# Fitting a nanobody to a helical face of cytochrome c556

A helix offers a binder little backbone to hold, because most of its amides and carbonyls are already paired with each other. Recognition has to rely on side chains, or on nearby loops where the backbone is freer. The site considered here, on cytochrome c556 from Rhodobacterales, posed this problem: its helices mixed small nonpolar residues with charged ones and ran into a short loop.

Target sequence: MNRTTLAIGIALALVAGGALAHSGVKNATVLARMELMKDMGRQMKVLGRMDKGFINFDAGAVQVAVARIAVLAEKTPTLFEAPAQDPNSEALPVIWDDFSTFAQEAQALEMVTARLTIVQQIDLHPALKQLGAACKSCHGRFRK

Starting nanobody (VHH) sequence: EVQLVESGGGLVQAGGSLRLSCVASGITSRLGPMAWYRQPPGNERDWVATITRENENYADSVKGRFTVSRDNAKNTLYLQMNSLEPEDTATYYCWDFRYEIWGQGTLVTVSS

In silico complex, binder last:
């Protein structure tokens, strides 16, 4: 019963509903960043499974995965440009203290994808080493 | 809105050549990675070739006969097809990995 400022709070909640929609925009930005990184991980997993022989090598499927990583890497600086954080995000605040280095790391990953030639299964292991090194370089500075 | 429009398909005799074009409209930045696919009659869509900023990659069935290229100033992707064979008969589609869109396709028929 002592929680009964609800009736007046409901009218103020409609005004605060605008604020909740604004909070959803902040969460949507952090969510989009997390989804971008998950999507990169899925592409790396596809390549890794072919490399390990868990799925058959398919040169066309490799092209899709590598091109997807390239697109996601190219989008990364723009998606991260505005500072925004969430306790559930692994992204470190240092991204925005040293954004030029962060953007250079993303560009380096895109350049790796653009130079890869993967036409047979044996090409996957050295390619995954190059892609993985670019991922680790960025994550060592900018991820928890 | 980004759209892709393929053209240049037609009927050609075996051993002949065709050049396909894919014009991208609504682009506000440079072209990203793009590909050609083809769908033979009654079959699934197969990968043909991919172009990146640095490299080109080809399916084994077309290597040495087909060349993918692009003109960034015209936002146009090309597929030069030489030494055409009846098994190259298909609808050819371009694909943009950044926008995740297909064109409408252009039919290539290779007669023996």
């Amino acid at each position: 019963m002592n929680r009964t400022t609800l009736a007046i709070g409901i009218a103020l909640a409609l005004v605060a509903g605008g604020a909740l929609a604004h909070s959803g925009v902040k969460n949507a930005t952090v969510l989009a960043r997390m989804e971008l990184m998950k999507d990169m991980g899925r592409q790396m997993k596809v390549l890794g499974r072919m490399d390990k022989g868990f799925i058959n090598f398919d040169a066309g499927a490799v092209q899709v995965a590598v091109a997807r990583i390239a697109v996601l890497a190219e989008k990364t600086p723009t998606l991260f440009e505005a500072p925004a954080q969430d306790p559930n995000s692994e992204a470190l605040p240092v991204i925005w203290d040293d954004f030029s280095t962060f953007a250079q790391e993303a560009q380096a990953l895109e350049m790796v994808t653009a130079r890869l030639t993967i036409v047979q299964q044996i090409d996957l292991h050295p390619a995954l080493k190059q892609l993985g090194a670019a991922c680790k370089s960025c994550h060592g500075r900018f991820r928890k | 809105e980004v759209q892709l429009v393929e053209s240049g398909g037609g009927l050609v005799q075996a051993g002949g050549s065709l050049r396909l074009s894919c014009v991208a409209s609504g682009i506000t930045s440079r072209l990203g990675p793009m590909a050609w696919y083809r769908q033979p009659p009654g079959n699934e869509r197969d990968w043909v070739a991919t172009i990146t900023r640095e490299n080109e990659n080809y399916a084994d069935s077309v290597k040495g006969r087909f060349t993918v290229s692009r003109d960034n100033a015209k936002n146009t992707l090309y597929l030069q097809m030489n030494s055409l064979e009846p098994e190259d008969t298909a609808t050819y589609y371009c694909w943009d990995f950044r926008y995740e869109i297909w064109g409408q396709g252009t039919l290539v028929t290779v007669s023996s």

All structures and binding outcomes here were computed predictions, and none was measured in an assay. Residues are numbered sequentially along each chain, not by an antibody convention. Each mutant carried one or more swaps in the binder and was compared with the incumbent, the best design up to that point.

In the starting model, the binder's Pro33 in CDR1 lay against target Ala67 and Val71, and its framework Trp47 covered target Ala59, Gly60 and Gln63. CDR2 reached toward the target loop, while CDR3 lay along the helix bearing Ala67.

## R98L and E100H

The target was predicted to associate far less readily with the R98L, E100H mutant than with the incumbent. In CDR3, Arg98 had rested on target Val71 and paired with Glu74, while Glu100 had paired with target Arg68. The mutant could not be placed reliably on the target. Leucine and a mostly neutral histidine are poor partners for those charges, a plausible cause, although the swaps' separate effects were unknown.

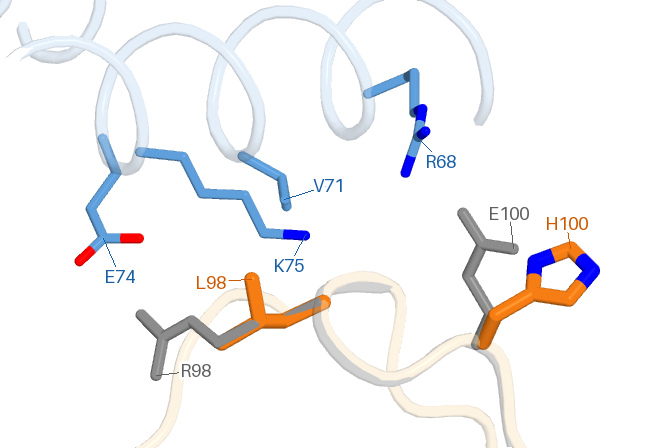
R98L and E100H laid onto the earlier pose near target Arg68, Val71, Glu74 and Lys75, with old side chains gray, new ones orange and target residues blue. In every panel, a dashed line is a polar contact in that particular model; only those that persist from model to model count as bonds in the text.

## E54G

With E54G applied to the binder, predicted binding went down. Glu54 in CDR2 had lain against target Met111, Ala114 and Arg115, whereas glycine only grazed Ala114. A glutamate can pack through its methylene groups, so the likely cost was lost surface, perhaps along with a floppier loop.

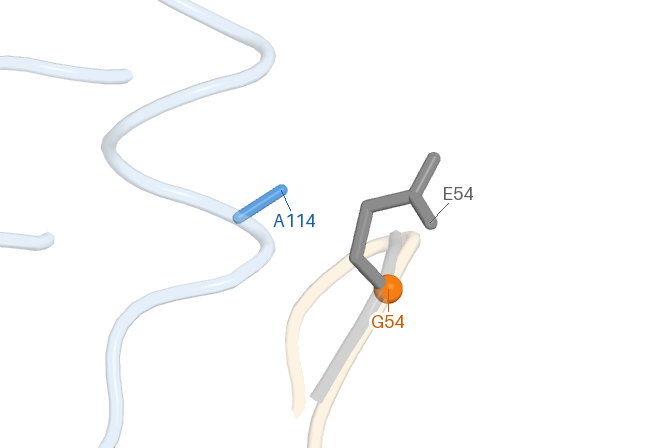
E54G beside target Ala114, with the old binder laid onto the new pose.

## R53N

When R53N was modeled, it appeared to impair binding. Arg53 in CDR2 had formed a salt bridge with target Glu110, but the shorter, uncharged asparagine made no lasting contact. The binder's Arg30 took over the pairing with Glu110, and its Asn57 gained a hydrogen bond to the backbone of target Leu116. These replacements apparently did not make up for the original arginine.

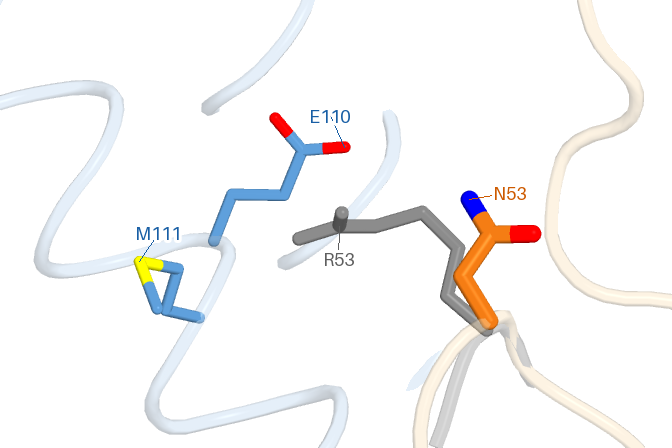
R53N near target Glu110 and Met111.

## R53H and N57T

Together, R53H and N57T were predicted to impair binding severely. These CDR2 swaps removed the arginine that paired with target Glu110 and the asparagine that lay on target Gln63, and no dependable pose emerged. Histidine lacks arginine's reach and permanent charge, which fitted the loss seen with R53N, but threonine may have contributed as well.

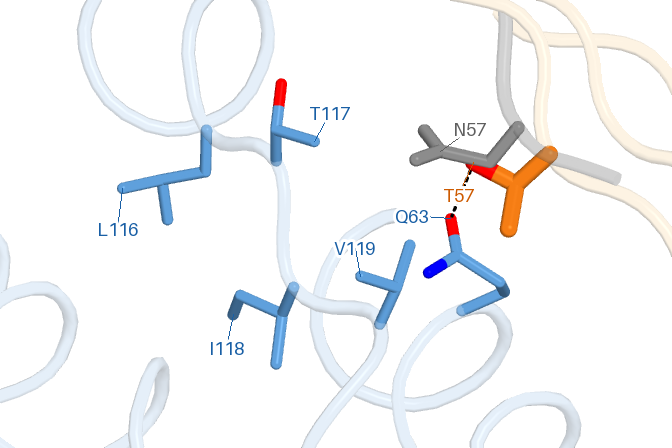
N57T near target Gln63 and the Leu116 to Val119 stretch.

## N55E

N55E was expected to disfavor complex formation, and strongly. Asn55 in CDR2 had hydrogen-bonded to the backbone of target Arg115 and Leu116, and also to Thr117. With glutamate, the model found no convincing placement. An asparagine amide both donates and accepts hydrogen bonds, whereas a carboxylate only accepts them and is repelled by backbone carbonyls. That mismatch, with the extra length, may explain the result.

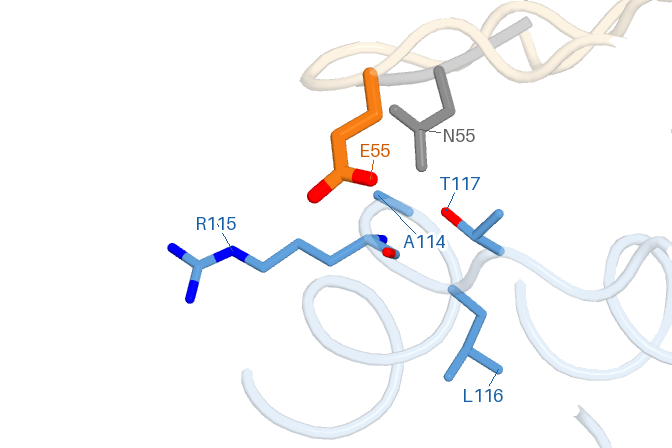
N55E near target Ala114, Arg115, Leu116 and Thr117.

## N57H and F97D

The predicted affinity conferred by N57H and F97D trailed that of the incumbent. Asn57 had touched target Gln63, and Phe97 in CDR3 had covered target Val64 and Ala67. The mutant docked differently: His57 met target Lys52 and Gly53, while Asp97 paired with target Arg49 and touched target Phe54. A charge would be costly to bury on the original nonpolar patch, which may have prompted the move, though neither swap was tested alone.

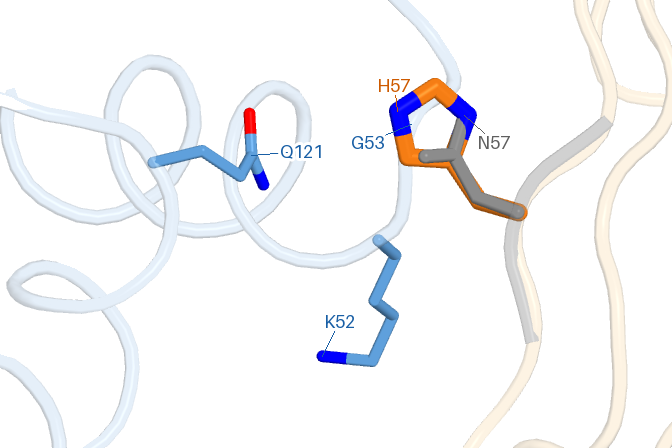
N57H near target Lys52, Gly53 and Gln121, with the old binder laid onto the new pose.

## S29L

The S29L mutant was predicted to associate with the target more readily than the incumbent did, and it became the new incumbent. Neither serine nor leucine at this CDR1 position touched the target consistently, so the contacts did not explain the gain. An effect on loop shape was conceivable but unproven.

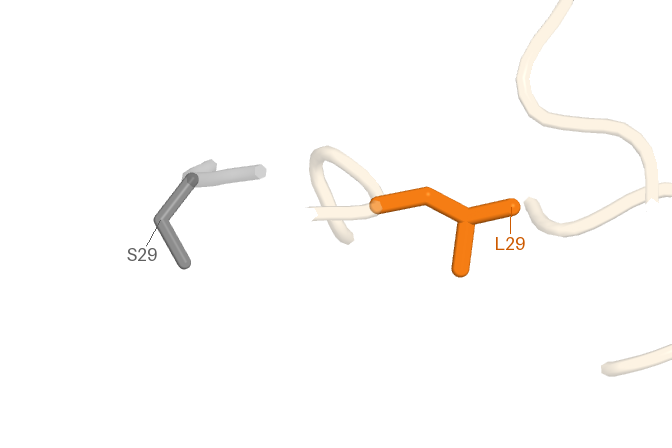
S29L, with the old binder laid onto the new pose and no target residue close enough to draw.

## T52I

When T52I was added, predicted binding went up, and the swap was carried forward with S29L. Thr52 in CDR2 had touched target Ala114 and hydrogen-bonded to its backbone. Isoleucine gave up that bond but spread across target Val66, Ala67 and Ala114. It keeps threonine's branched shape while adding hydrocarbon, which probably suited these small nonpolar residues.

Neighboring binder residues adjusted too. Thr50 settled on target Gln63, Asn55 now lay against target Ala114 and bonded to its backbone, and Glu54 lost its contacts with target Met111, Ala114 and Arg115.

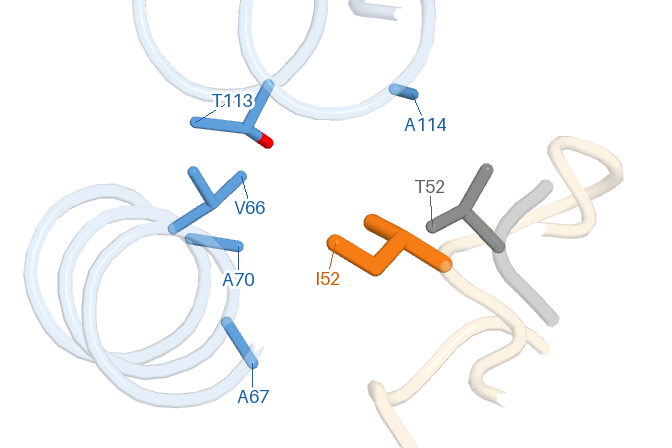
T52I among target Val66, Ala67, Ala70, Thr113 and Ala114.

## N55I

In the model, N55I appeared to impair binding greatly. The incumbent's Asn55 had hydrogen-bonded to the backbone of target Ala114 and Leu116. Isoleucine still touched Ala114, but its side chain could make no such bonds. The residue that had helped at position 52 thus seemed ill suited to a spot facing polar backbone groups.

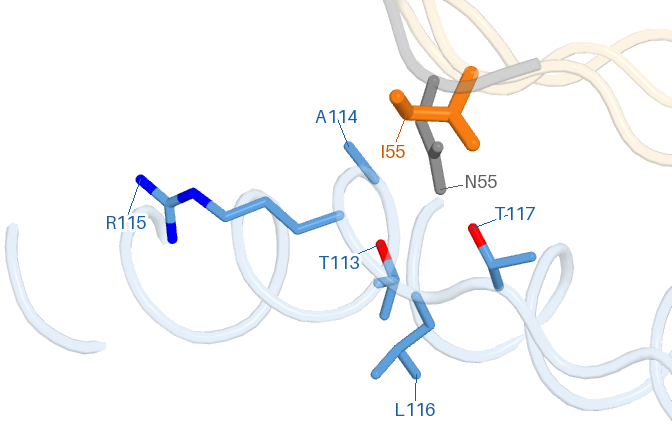
N55I beside the target stretch from Thr113 to Thr117.

## R30G and E54G

The combination of R30G and E54G made little difference to predicted binding, and the incumbent stayed. Neither position, in CDR1 and CDR2 respectively, held a steady target contact before or after. E54G had been costly earlier, but T52I had since drawn Glu54 out of contact. The price of a swap evidently could depend on its background, although an offsetting effect of R30G was not excluded.

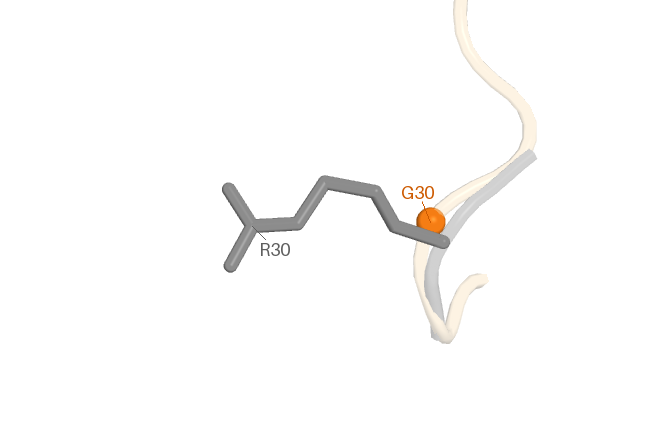
R30G, with the old binder laid onto the new pose and no target residue within drawing range.

## N55W

As modeled, N55W disfavored complex formation by a wide margin. Tryptophan leaned on target Ala114 and Arg115, but the binder lost Asn55's bonds to the backbone of Ala114 and Leu116. Acidic, aliphatic and aromatic replacements had now all fared badly, suggesting that this position depended on the size and hydrogen-bonding geometry of a small amide.

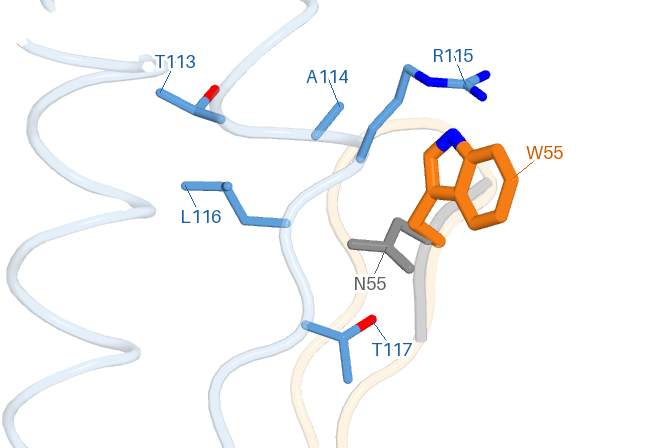
N55W beside target residues Thr113 through Thr117.

## F97Q

The computed affinity with F97Q fell far short of the incumbent's. Phe97 had covered target Val64 and Ala67, whereas glutamine left Val64 and lay along Ala67, Arg68 and Val71. The binder's Asn57 also gained a hydrogen bond to the backbone of target Leu116. Even so, a flexible polar side chain was presumably a poor substitute for a flat ring on this patch.

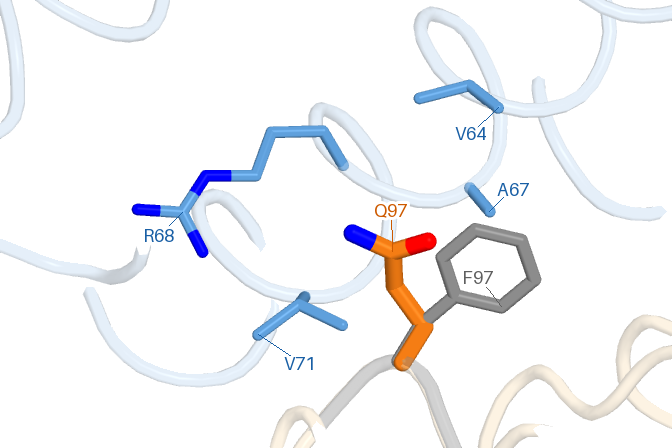
F97Q near target Val64, Ala67, Arg68 and Val71, with the old binder laid onto the new pose.

## E100T

The target was expected to associate far less readily with the E100T mutant than with the incumbent. Glu100 had formed a salt bridge with target Arg68, and the short, neutral threonine found no steady partner. Made alone, this swap pointed to the importance of that charge pair, and suggested that E100H could have accounted for some of the earlier loss.

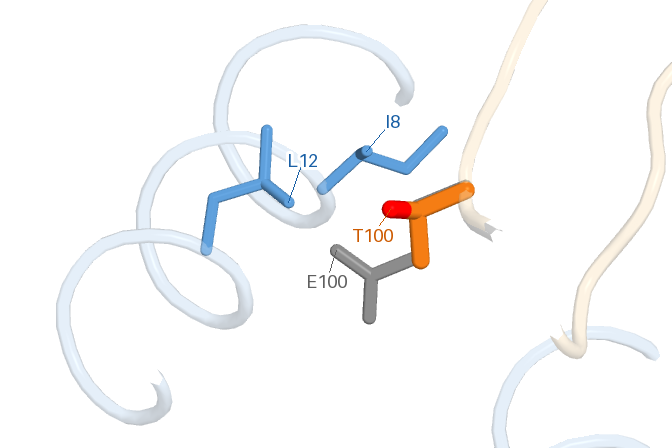
E100T with target Ile8 and Leu12, the old binder having been laid onto the new pose.

## F97M

With F97M in place, predicted binding dropped sharply. Methionine kept the phenylalanine's contacts with target Val64 and Ala67 and also reached Arg68 and Val71, so lost contacts were not the explanation. Taken with the glutamine and aspartate mutants, this suggested that the rigid aromatic shape mattered and that hydrophobicity alone was insufficient.

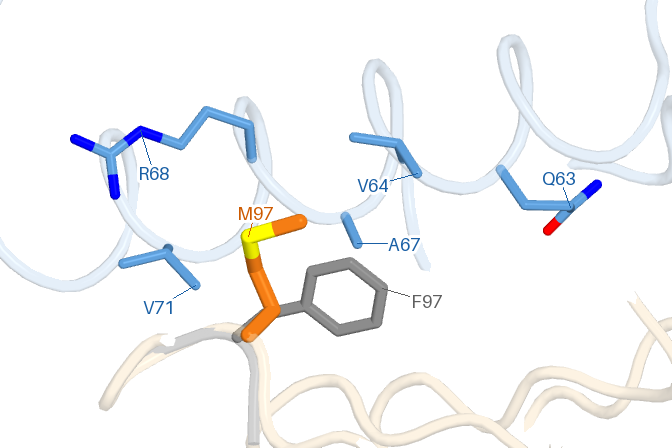
F97M near target Gln63, Val64, Ala67, Arg68 and Val71.

## T50G and I52V

Modeled together, T50G and I52V appeared to weaken binding greatly. Thr50 in CDR2 had rested on target Gln63, which glycine hardly reached. Valine at 52 touched target Ala67 and Thr113 but lost Val66 and Ala114.

Elsewhere in the binder, Trp47 gained a hydrogen bond to target Gln63 and Phe97 came to touch it, while Asn55 let go of target Ala114 and Arg98 of target Val71. Shrinking both side chains may have left the interface underfilled, but the blame could not be divided.

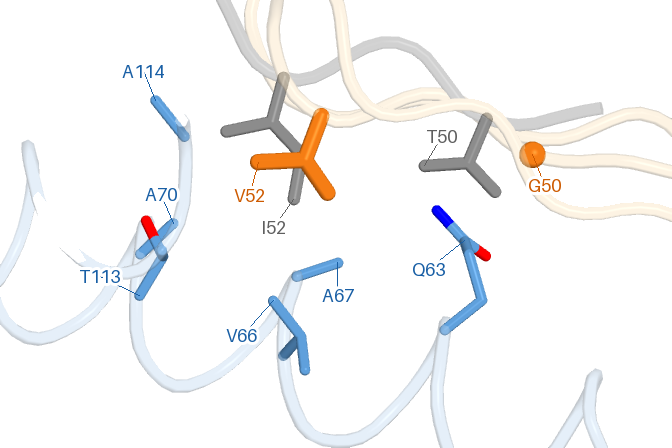
T50G and I52V near target Gln63, Val66, Ala67, Ala70, Thr113 and Ala114.

## R30G and E56I

R30G with E56I was predicted to improve binding, and this mutant became the incumbent. Neither position 30 in CDR1 nor position 56 in CDR2 touched the target steadily, before or after. However, the binder's Ile52 gained contact with target Thr113, and its Asn57 formed hydrogen bonds to the backbone of target Leu116 and Ile118. The benefit may have come from a better-seated CDR2, though neither swap was isolated.

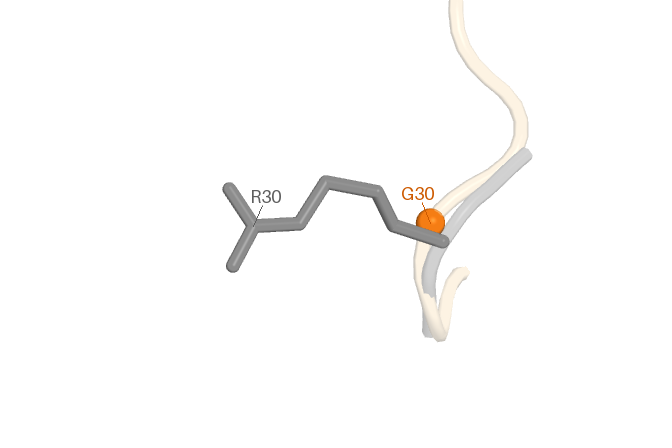
R30G, with the old binder laid onto the new pose and no target residue near enough to show.

## The resulting design

The best design overall carried S29L, R30G, T52I and E56I. It was predicted to bind far better than the starting nanobody, and its interface was modeled with confidence.

Final sequence: EVQLVESGGGLVQAGGSLRLSCVASGITLGLGPMAWYRQPPGNERDWVATIIRENINYADSVKGRFTVSRDNAKNTLYLQMNSLEPEDTATYYCWDFRYEIWGQGTLVTVSS

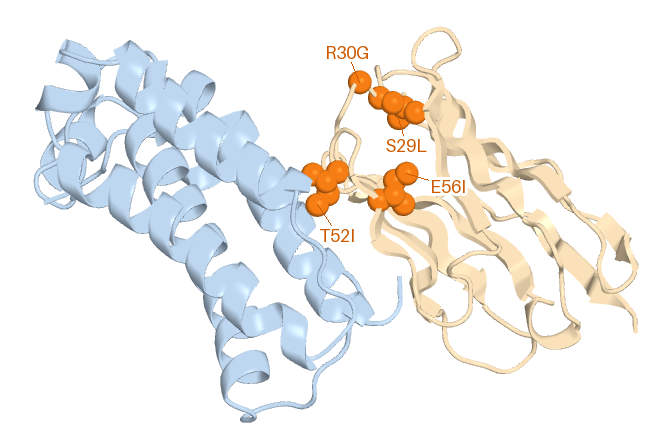
The whole final complex, with the target pale blue, the binder pale orange and the side chains that differ from the start shown as orange spheres.

## What this target wants from a binder

On the helices, the predictions favored well-fitted nonpolar side chains: an isoleucine at binder position 52 against target Val66, Ala67, Thr113 and Ala114, and a phenylalanine at 97 over target Val64 and Ala67. The binder's Pro33, Trp47, Thr50 and Arg98 completed this surface, although none was varied alone, and Arg98 ended up touching target Val71 without its original salt bridge.

Around that core, they favored complementary charges, with binder Arg53 facing target Glu110 and binder Glu100 facing target Arg68. Toward the loop they favored small amides, above all Asn55 bonding to the backbone of target Ala114 and Leu116, supported by Asn57 at the backbone of Leu116 and Ile118.

The predictions argued against neutralizing binder position 53 or 100, replacing Asn55 with an acidic or hydrophobic residue, trading the ring at 97 for a flexible or polar chain, and shrinking 50 and 52 together. Positions out of contact, such as 29, 30 and 56, left room for predicted gains, while touching more of the target was no guarantee of one.